Reading a nanobody interface, one design at a time

The starting design is a 124-residue nanobody that rests its CDR2 and CDR3 loops against its target, a polymerase beta nucleotidyltransferase domain-containing protein. Every structure and outcome here is a computed prediction, untested by experiment.

Target sequence: MLFSVEEIKKRVKPVAEKYEIPVVYIFGSYARNEATNESDIDFLVETKGMPESNYWVLYGEFFEELKEAMDHDIDLVEMEALTEQHLTNYQKQFLEKMMEERIKVFEK

Starting nanobody: QWQLVESGGGLVQAGGSLRLSCTASGRTISDYVMGWYRQTAGNEREWVAYIKTSGRTKYADSVKGRFTISRDNAKNTVYLQMNSLKPEDTAVYYCAAARLEYSIPVELISFDSWGQGTPVTVSS

Predicted starting complex, target first:
Amino acid sequence: MLFSVEEIKKRVKPVAEKYEIPVVYIFGSYARNEATNESDIDFLVETKGMPESNYWVLYGEFFEELKEAMDHDIDLVEMEALTEQHLTNYQKQFLEKMMEERIKVFEK
Amino acid sequence: QWQLVESGGGLVQAGGSLRLSCTASGRTISDYVMGWYRQTAGNEREWVAYIKTSGRTKYADSVKGRFTISRDNAKNTVYLQMNSLKPEDTAVYYCAAARLEYSIPVELISFDSWGQGTPVTVSS
Repeated sequence: MLFSVEEIKKRVKPVAEKYEIPVVYIFGSYARNEATNESDIDFLVETKGMPESNYWVLYGEFFEELKEAMDHDIDLVEMEALTEQHLTNYQKQFLEKMMEERIKVFEK
Repeated sequence: QWQLVESGGGLVQAGGSLRLSCTASGRTISDYVMGWYRQTAGNEREWVAYIKTSGRTKYADSVKGRFTISRDNAKNTVYLQMNSLKPEDTAVYYCAAARLEYSIPVELISFDSWGQGTPVTVSS
């Protein structure tokens, strides 16, 4: 099933609020209005402001609840993780495109 | 340690077809994202196709519509069916594997397990 941006916002909101996620974006085919029934929904999140204790457990639970709320396969990218890694030139180009096309779907 | 072994490469005329296989030993592929890459002399490896544990696939634009990736977990094998081959498809083809805790875009995956490669030559 194809989701509108408005439907994505509706489903994301209660999950992002529960886990105190500051910002959620979509990118990729859904952001470009090129999605098909076979497309994953690509999410980019900012996590600064999430509780520090049990962070990895909470992030994993957020992923699973977001996937369940969308009832669809998703990809999840943490923005803060990208600045802490050595990236290839190919990966840098991918990130530039992602940052240009992203659509904010939630903000605390 | 596990191993990934590619097979099925060779010499083929333009317009022809080949089917590559990648068989794993030591571990099962069922929990792994599997992919195919290719490399020409003097260039970096280039992503061709991947298949998630869910069975969802993605292809590079240069091969979309011509190549099909599939997996057979019971045989511990991943395939790349290559149709309508062009001289530009000439490369060494590598199988790759990654185990991920969370699903991320393939472009950001760092594959850490690789086969030795199988050469494919497409003559005009």

Residues are numbered sequentially along each chain, not by an antibody scheme. CDR2 faces an acidic patch: its Lys52 forms salt bridges with target Asp40 and Asp75, while its Arg56 pairs with target Asp40 and Asp73 and hydrogen bonds to the backbone of target Glu38.

CDR3 covers a more hydrophobic surface. Its Tyr102 lies against target Tyr59 and Phe63, and its Ser103 makes a backbone-to-backbone hydrogen bond with target Leu76. Further along the loop, Pro105, Glu107 and Leu108 gather around target Phe94.

Problem. Does Tyr102Phe/Ser103Asp leave binding intact?

Solution. Yes, and it is predicted to improve it. Without the hydroxyl, binder Phe102 keeps target Tyr59 and Phe63 and adds Trp56 and Gly60. Binder Asp103 preserves the backbone bond but trades serine's hydrogen bond to target Asp75 for a close approach of two negative charges. Better ring packing may outweigh that repulsion, though the two changes are not tested separately. This design becomes the current lead.

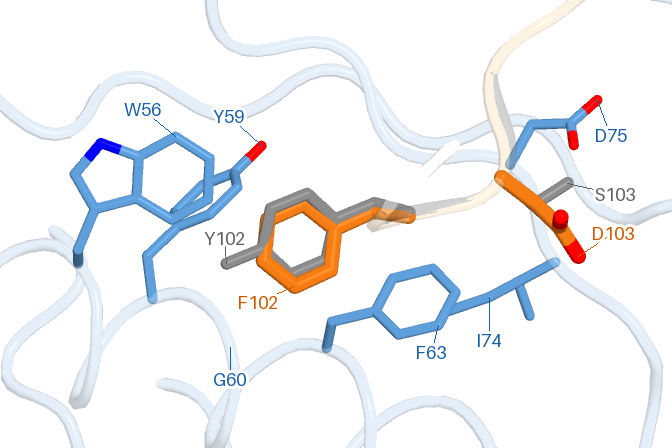
Tyr102Phe/Ser103Asp, with old side chains in gray, new ones in orange, and target residues including Trp56, Tyr59, Phe63 and Asp75 in blue. Only one of the repeated predictions is pictured each time, with dashes for its possible hydrogen bonds; the discussion ignores those that don't recur across predictions.

Problem. Would Pro105Leu/Leu108Ile help or hurt the interaction with the target?

Solution. Hurt, and badly, in the prediction. In the current lead, binder Pro105 nestles among target Phe27, Asp75, Val77 and Phe94, and binder Leu108 meets target Val77, Gln91, Phe94 and Leu95. The new design cannot be placed reliably, so its contacts are unknown. Both replacements are hydrophobic, which suggests that shape matters as well as greasiness.

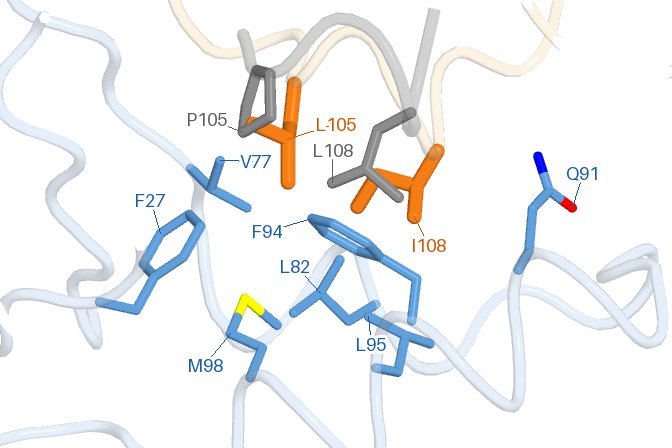
Pro105Leu/Leu108Ile beside target Phe27, Val77, Phe94 and Leu95.

Problem. Does Lys52Arg/Ile104Gln strengthen or weaken the complex?

Solution. It weakens the modelled complex. Binder Lys52 bridges target Asp40 and Asp75 in the current lead, while binder Ile104 only grazes target Asp75 and Leu76. Arginine keeps the charge in a bulkier group and glutamine adds polarity, but with no dependable arrangement to inspect, neither can be singled out.

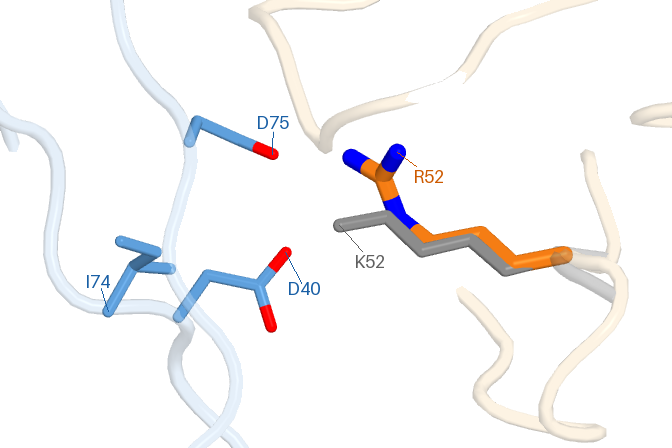
Lys52Arg laid onto the earlier design's pose, with target Asp40, Ile74 and Asp75.

Problem. Does binding survive Phe102Tyr/Asp103Arg intact?

Solution. No, predicted binding is impaired. The nanobody shifts, and its Arg103 forms a salt bridge and a backbone bond with target Glu78 while lying against target Trp56, Tyr59 and Ala81. Binder Tyr102 merely brushes target Tyr59 and Leu76, binder Pro105 loses target Phe27 and Asp75, and binder Glu107 loses target Tyr90. New hydrogen bonds from binder Glu44 to target Asn89 apparently do not repay the lost packing.

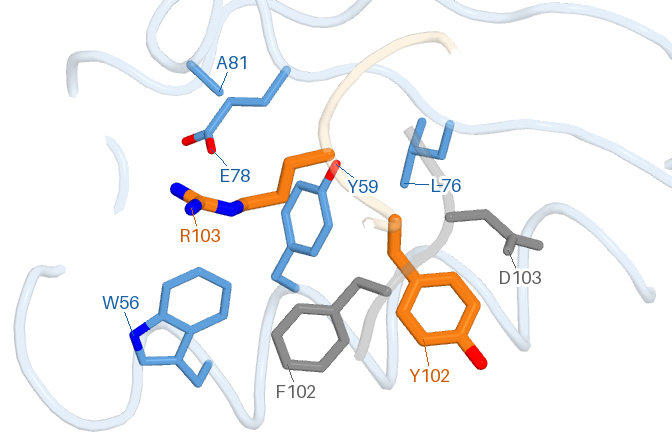
Phe102Tyr/Asp103Arg, with the old binder laid onto the new pose near target Trp56, Tyr59, Leu76 and Glu78.

Problem. Would Arg56Lys/Ile104His help or hurt?

Solution. It is expected to hurt severely, and no trustworthy placement emerges. Binder Arg56 normally engages target Asp40, Asp73 and the Glu38 backbone together. Lysine has the same charge but may be unable to span those partners as arginine's broad tip does. The histidine ring at binder position 104 could also contribute.

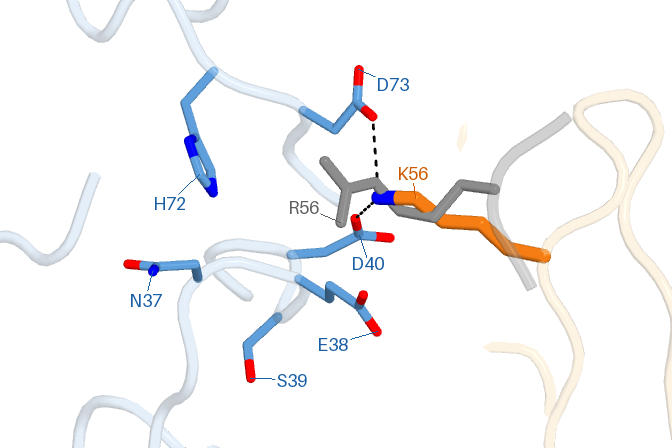
Arg56Lys near target Glu38, Asp40 and Asp73.

Problem. Is the complex stronger or weaker with Phe102Tyr/Pro105Ser?

Solution. Much weaker, by prediction, with no settled binding position. Tyrosine returns a hydroxyl to the ring that lies against target Trp56 and Gly60. Serine puts a small, flexible, polar residue where proline meets target Phe27 and Phe94. Both patches of packing may suffer.

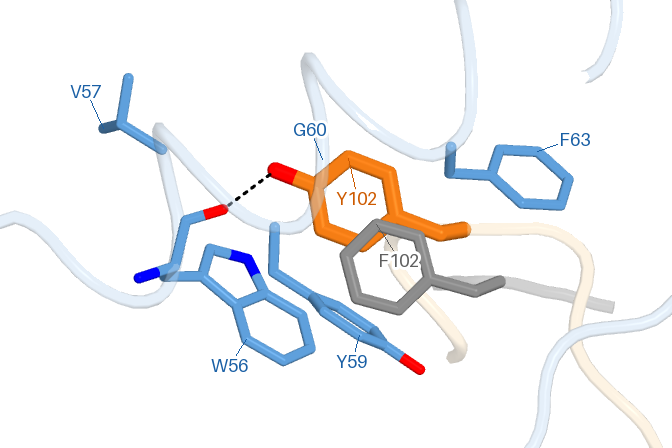
Phe102Tyr beside target Trp56, Tyr59, Gly60 and Phe63.

Problem. Does Arg56Gln/Glu101Trp leave binding intact?

Solution. No, computed binding falls sharply, and the nanobody's placement becomes uncertain. Neutral glutamine cannot reproduce the salt bridges from binder Arg56 to target Asp40 and Asp73. That is a plausible cause, although a bulky tryptophan might disturb CDR3 even where binder Glu101 has no lasting contact.

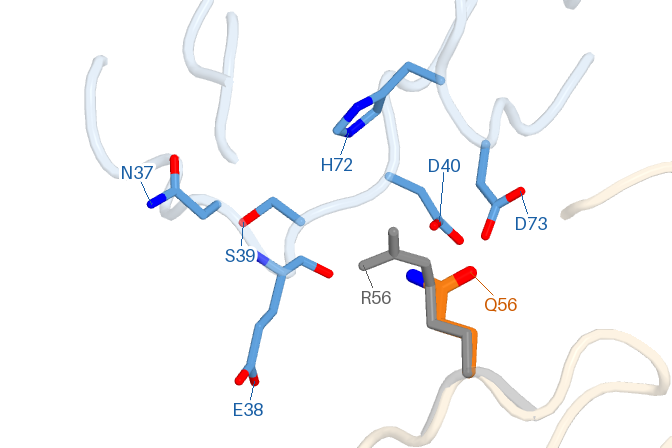
Arg56Gln laid onto the earlier design's pose, with target Glu38, Asp40 and Asp73.

Problem. Would Lys52Asn/Ser110Asn help or hurt the interaction?

Solution. Help, by a large predicted margin. Binder position 52 gives up both salt bridges, but its neighbours step in: Lys58 and Arg56 now both pair with target Asp75, and the arginine moves its hydrogen bond from the backbone of target Glu38 to that of Ile74. Binder Asn110 also hydrogen bonds to target Gln91, where serine has no stable partner. The gain could come from the rearranged charges, the new bond or both. This is now the current lead.

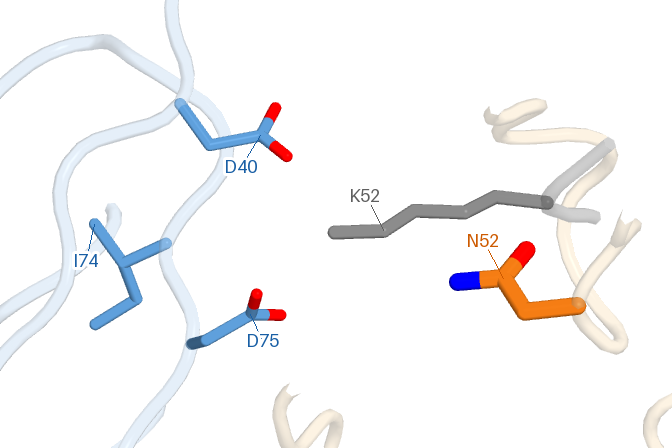
Lys52Asn near target Asp40, Ile74 and Asp75.

Problem. Does Thr53Ser/Glu101Arg strengthen or weaken the complex?

Solution. Neither, as modelled. Binder position 53 makes no consistent contact before or after. Binder Glu101 leans on target Trp56 in the current lead, and arginine only skims it. That a charge reversal passes so quietly suggests that charge matters little here. The current lead stays.

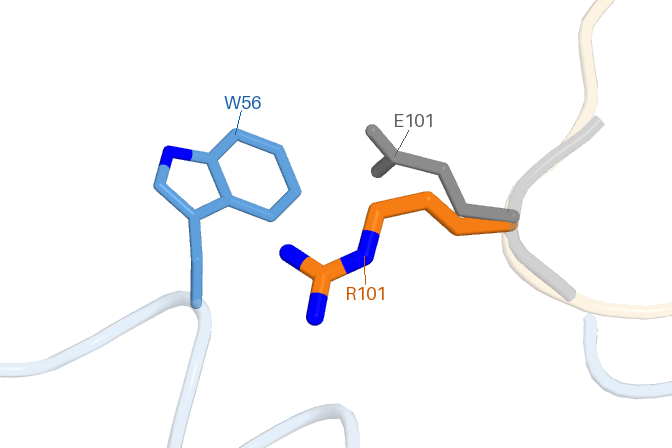
Glu101Arg beside target Trp56.

Problem. Is binding left intact by Glu107Val/Leu108Ser?

Solution. No, it is predicted to suffer greatly, and no reliable complex appears. In the current lead, binder Glu107 lies along target Tyr90 and Phe94 and makes a backbone hydrogen bond to target Gln91. Valine is shorter and branches near the backbone, while serine removes most of binder Leu108's hydrophobic bulk. Together they probably strip away much of the packing around target Phe94.

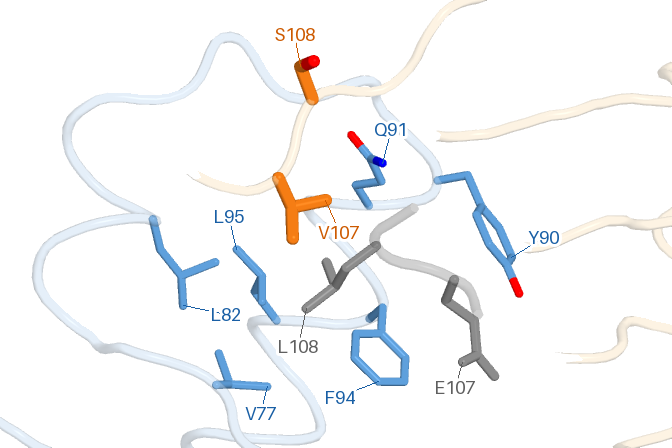
Glu107Val/Leu108Ser laid onto the earlier design's pose, with target Val77, Tyr90, Gln91, Phe94 and Leu95.

Problem. Would Asp103Arg/Ile104His help or hurt?

Solution. Hurt, heavily, according to the prediction. Binder Asp103 sits near target Asp75, so a positive charge looks attractive on paper, yet the design finds no convincing fit. Arginine may be too long for the spot beside target Phe63, or histidine may suit binder position 104 poorly. Each has already appeared in a losing pair, but neither alone.

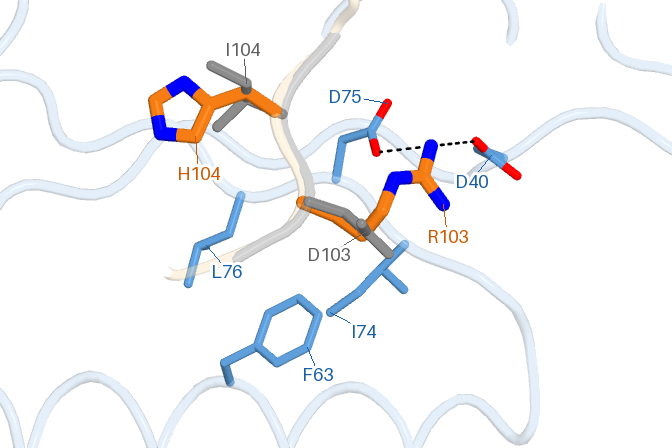
Asp103Arg/Ile104His near target Phe63, Asp75 and Leu76.

Problem. Does Thr53Ser/Leu100Val strengthen or weaken the complex?

Solution. It strengthens the predicted complex. Neither binder position holds a contact with the target before or after, so the contacts do not explain the gain. An indirect effect on loop shape is possible. Both changes pass into the current lead.

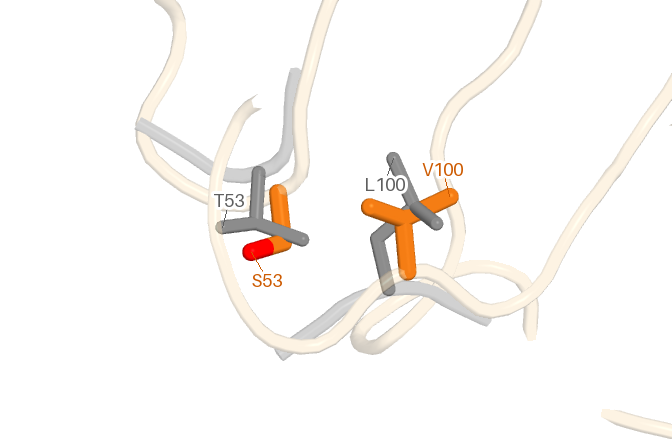
Thr53Ser/Leu100Val, with no target residue close enough to draw.

Problem. Does Asp103Pro/Pro105Ala leave binding intact?

Solution. No, modelled binding is much poorer, with no clear placement. Proline lacks an amide hydrogen and constrains the chain, so it could disrupt the backbone pairing of binder position 103 with target Leu76. Alanine at binder position 105 gives up the ring that fits against target Phe27, Val77 and Phe94.

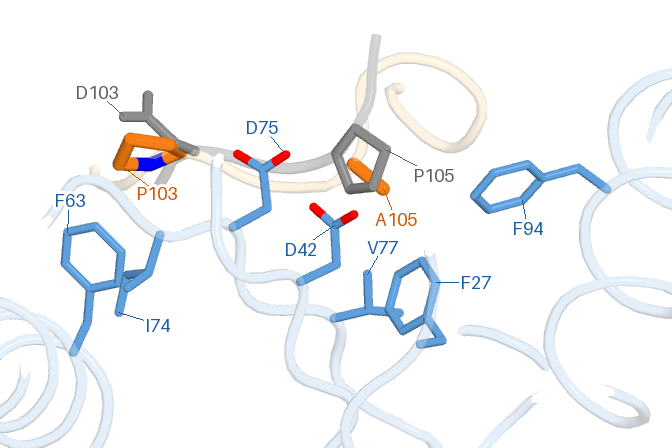
Asp103Pro/Pro105Ala among target Phe27, Phe63, Asp75, Val77 and Phe94.

Problem. Would Phe102Tyr/Asp103Ser help or hurt the interaction?

Solution. Hurt, and the predicted loss is large. With the starting pair restored, binder Ser103 regains its hydrogen bond to target Asp75. However, binder Tyr102 loses target Trp56, and binder Leu108 loses target Gln91. These differences look modest for such a drop, but the outcome agrees with the first comparison: phenylalanine and aspartate are favored as a pair.

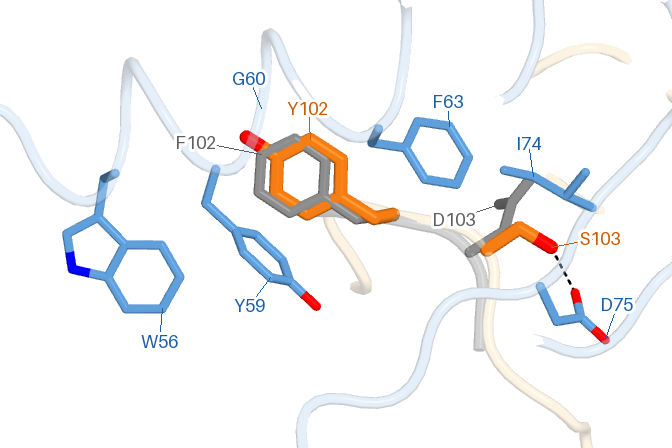
Phe102Tyr/Asp103Ser beside target Trp56, Tyr59, Phe63 and Asp75.

Problem. Does Glu107Phe/Asn110His make the complex stronger or weaker?

Solution. Far weaker, as computed, and its geometry is left in doubt. Phenylalanine might seem a natural partner for target Tyr90 and Phe94, but its ring may not fit where the flexible binder Glu107 lies. Histidine may also forfeit the hydrogen bond from binder Asn110 to target Gln91.

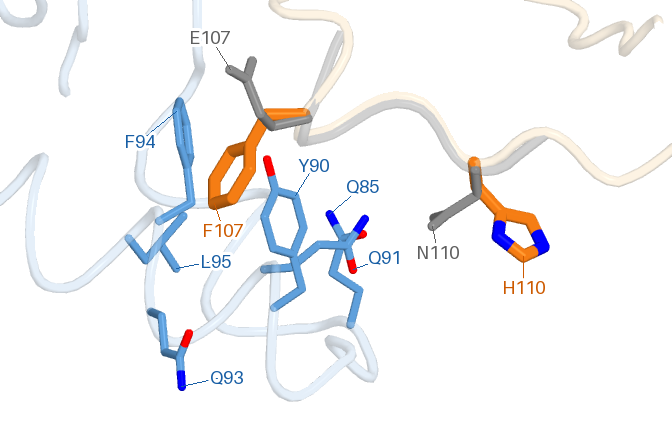
Glu107Phe/Asn110His laid onto the earlier design's pose, with target Tyr90, Gln91 and Phe94.

Problem. Does binding stay intact with Glu101Met/Pro105Val?

Solution. No, it is predicted to be badly impaired, with no dependable fit. Binder Glu101 has only a glancing contact with target Trp56 in the current lead, and an earlier design tolerates arginine there. Suspicion therefore falls on the loss of binder Pro105 from between target Phe27 and Phe94, although methionine is not cleared.

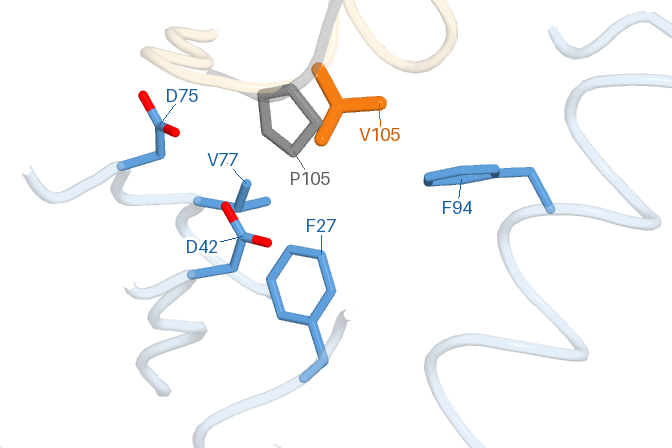
Pro105Val near target Phe27, Asp75, Val77 and Phe94.

The best design overall carries Lys52Asn/Thr53Ser/Leu100Val/Tyr102Phe/Ser103Asp/Ser110Asn. It is predicted to bind far better than the start, and its interface is modelled with confidence.

Final nanobody: QWQLVESGGGLVQAGGSLRLSCTASGRTISDYVMGWYRQTAGNEREWVAYINSSGRTKYADSVKGRFTISRDNAKNTVYLQMNSLKPEDTAVYYCAAARVEFDIPVELINFDSWGQGTPVTVSS

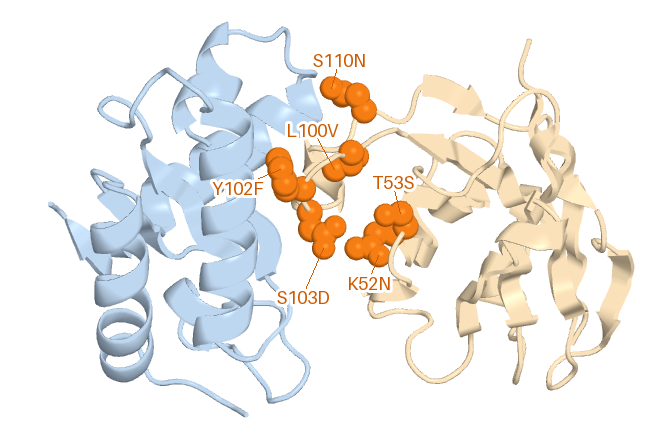
The whole final complex, with the target pale blue, the binder pale orange, and side chains that differ from the start as orange spheres.

What, then, does this target want? At its acidic patch of Asp40, Asp73 and Asp75, the predictions favor a binder arginine at 56, supported by lysine at 58, while lysine at 52 is dispensable. Against the target helix bearing Trp56 and Phe63, they favor binder Phe102 paired with Asp103, whose backbone bonds to target Leu76. Around target Phe94, they favor the binder's compact Pro105, flexible Glu107 and hydrophobic Leu108, with Asn110 offering a hydrogen bond to target Gln91.

The predictions argue against replacing binder Arg56, Pro105, Glu107 or Leu108, and against tyrosine at 102, arginine or proline at 103, and histidine or glutamine at 104. Because every change comes with a partner, these warnings are inferences, firmest for Pro105, where all four designs that replace it fare far worse.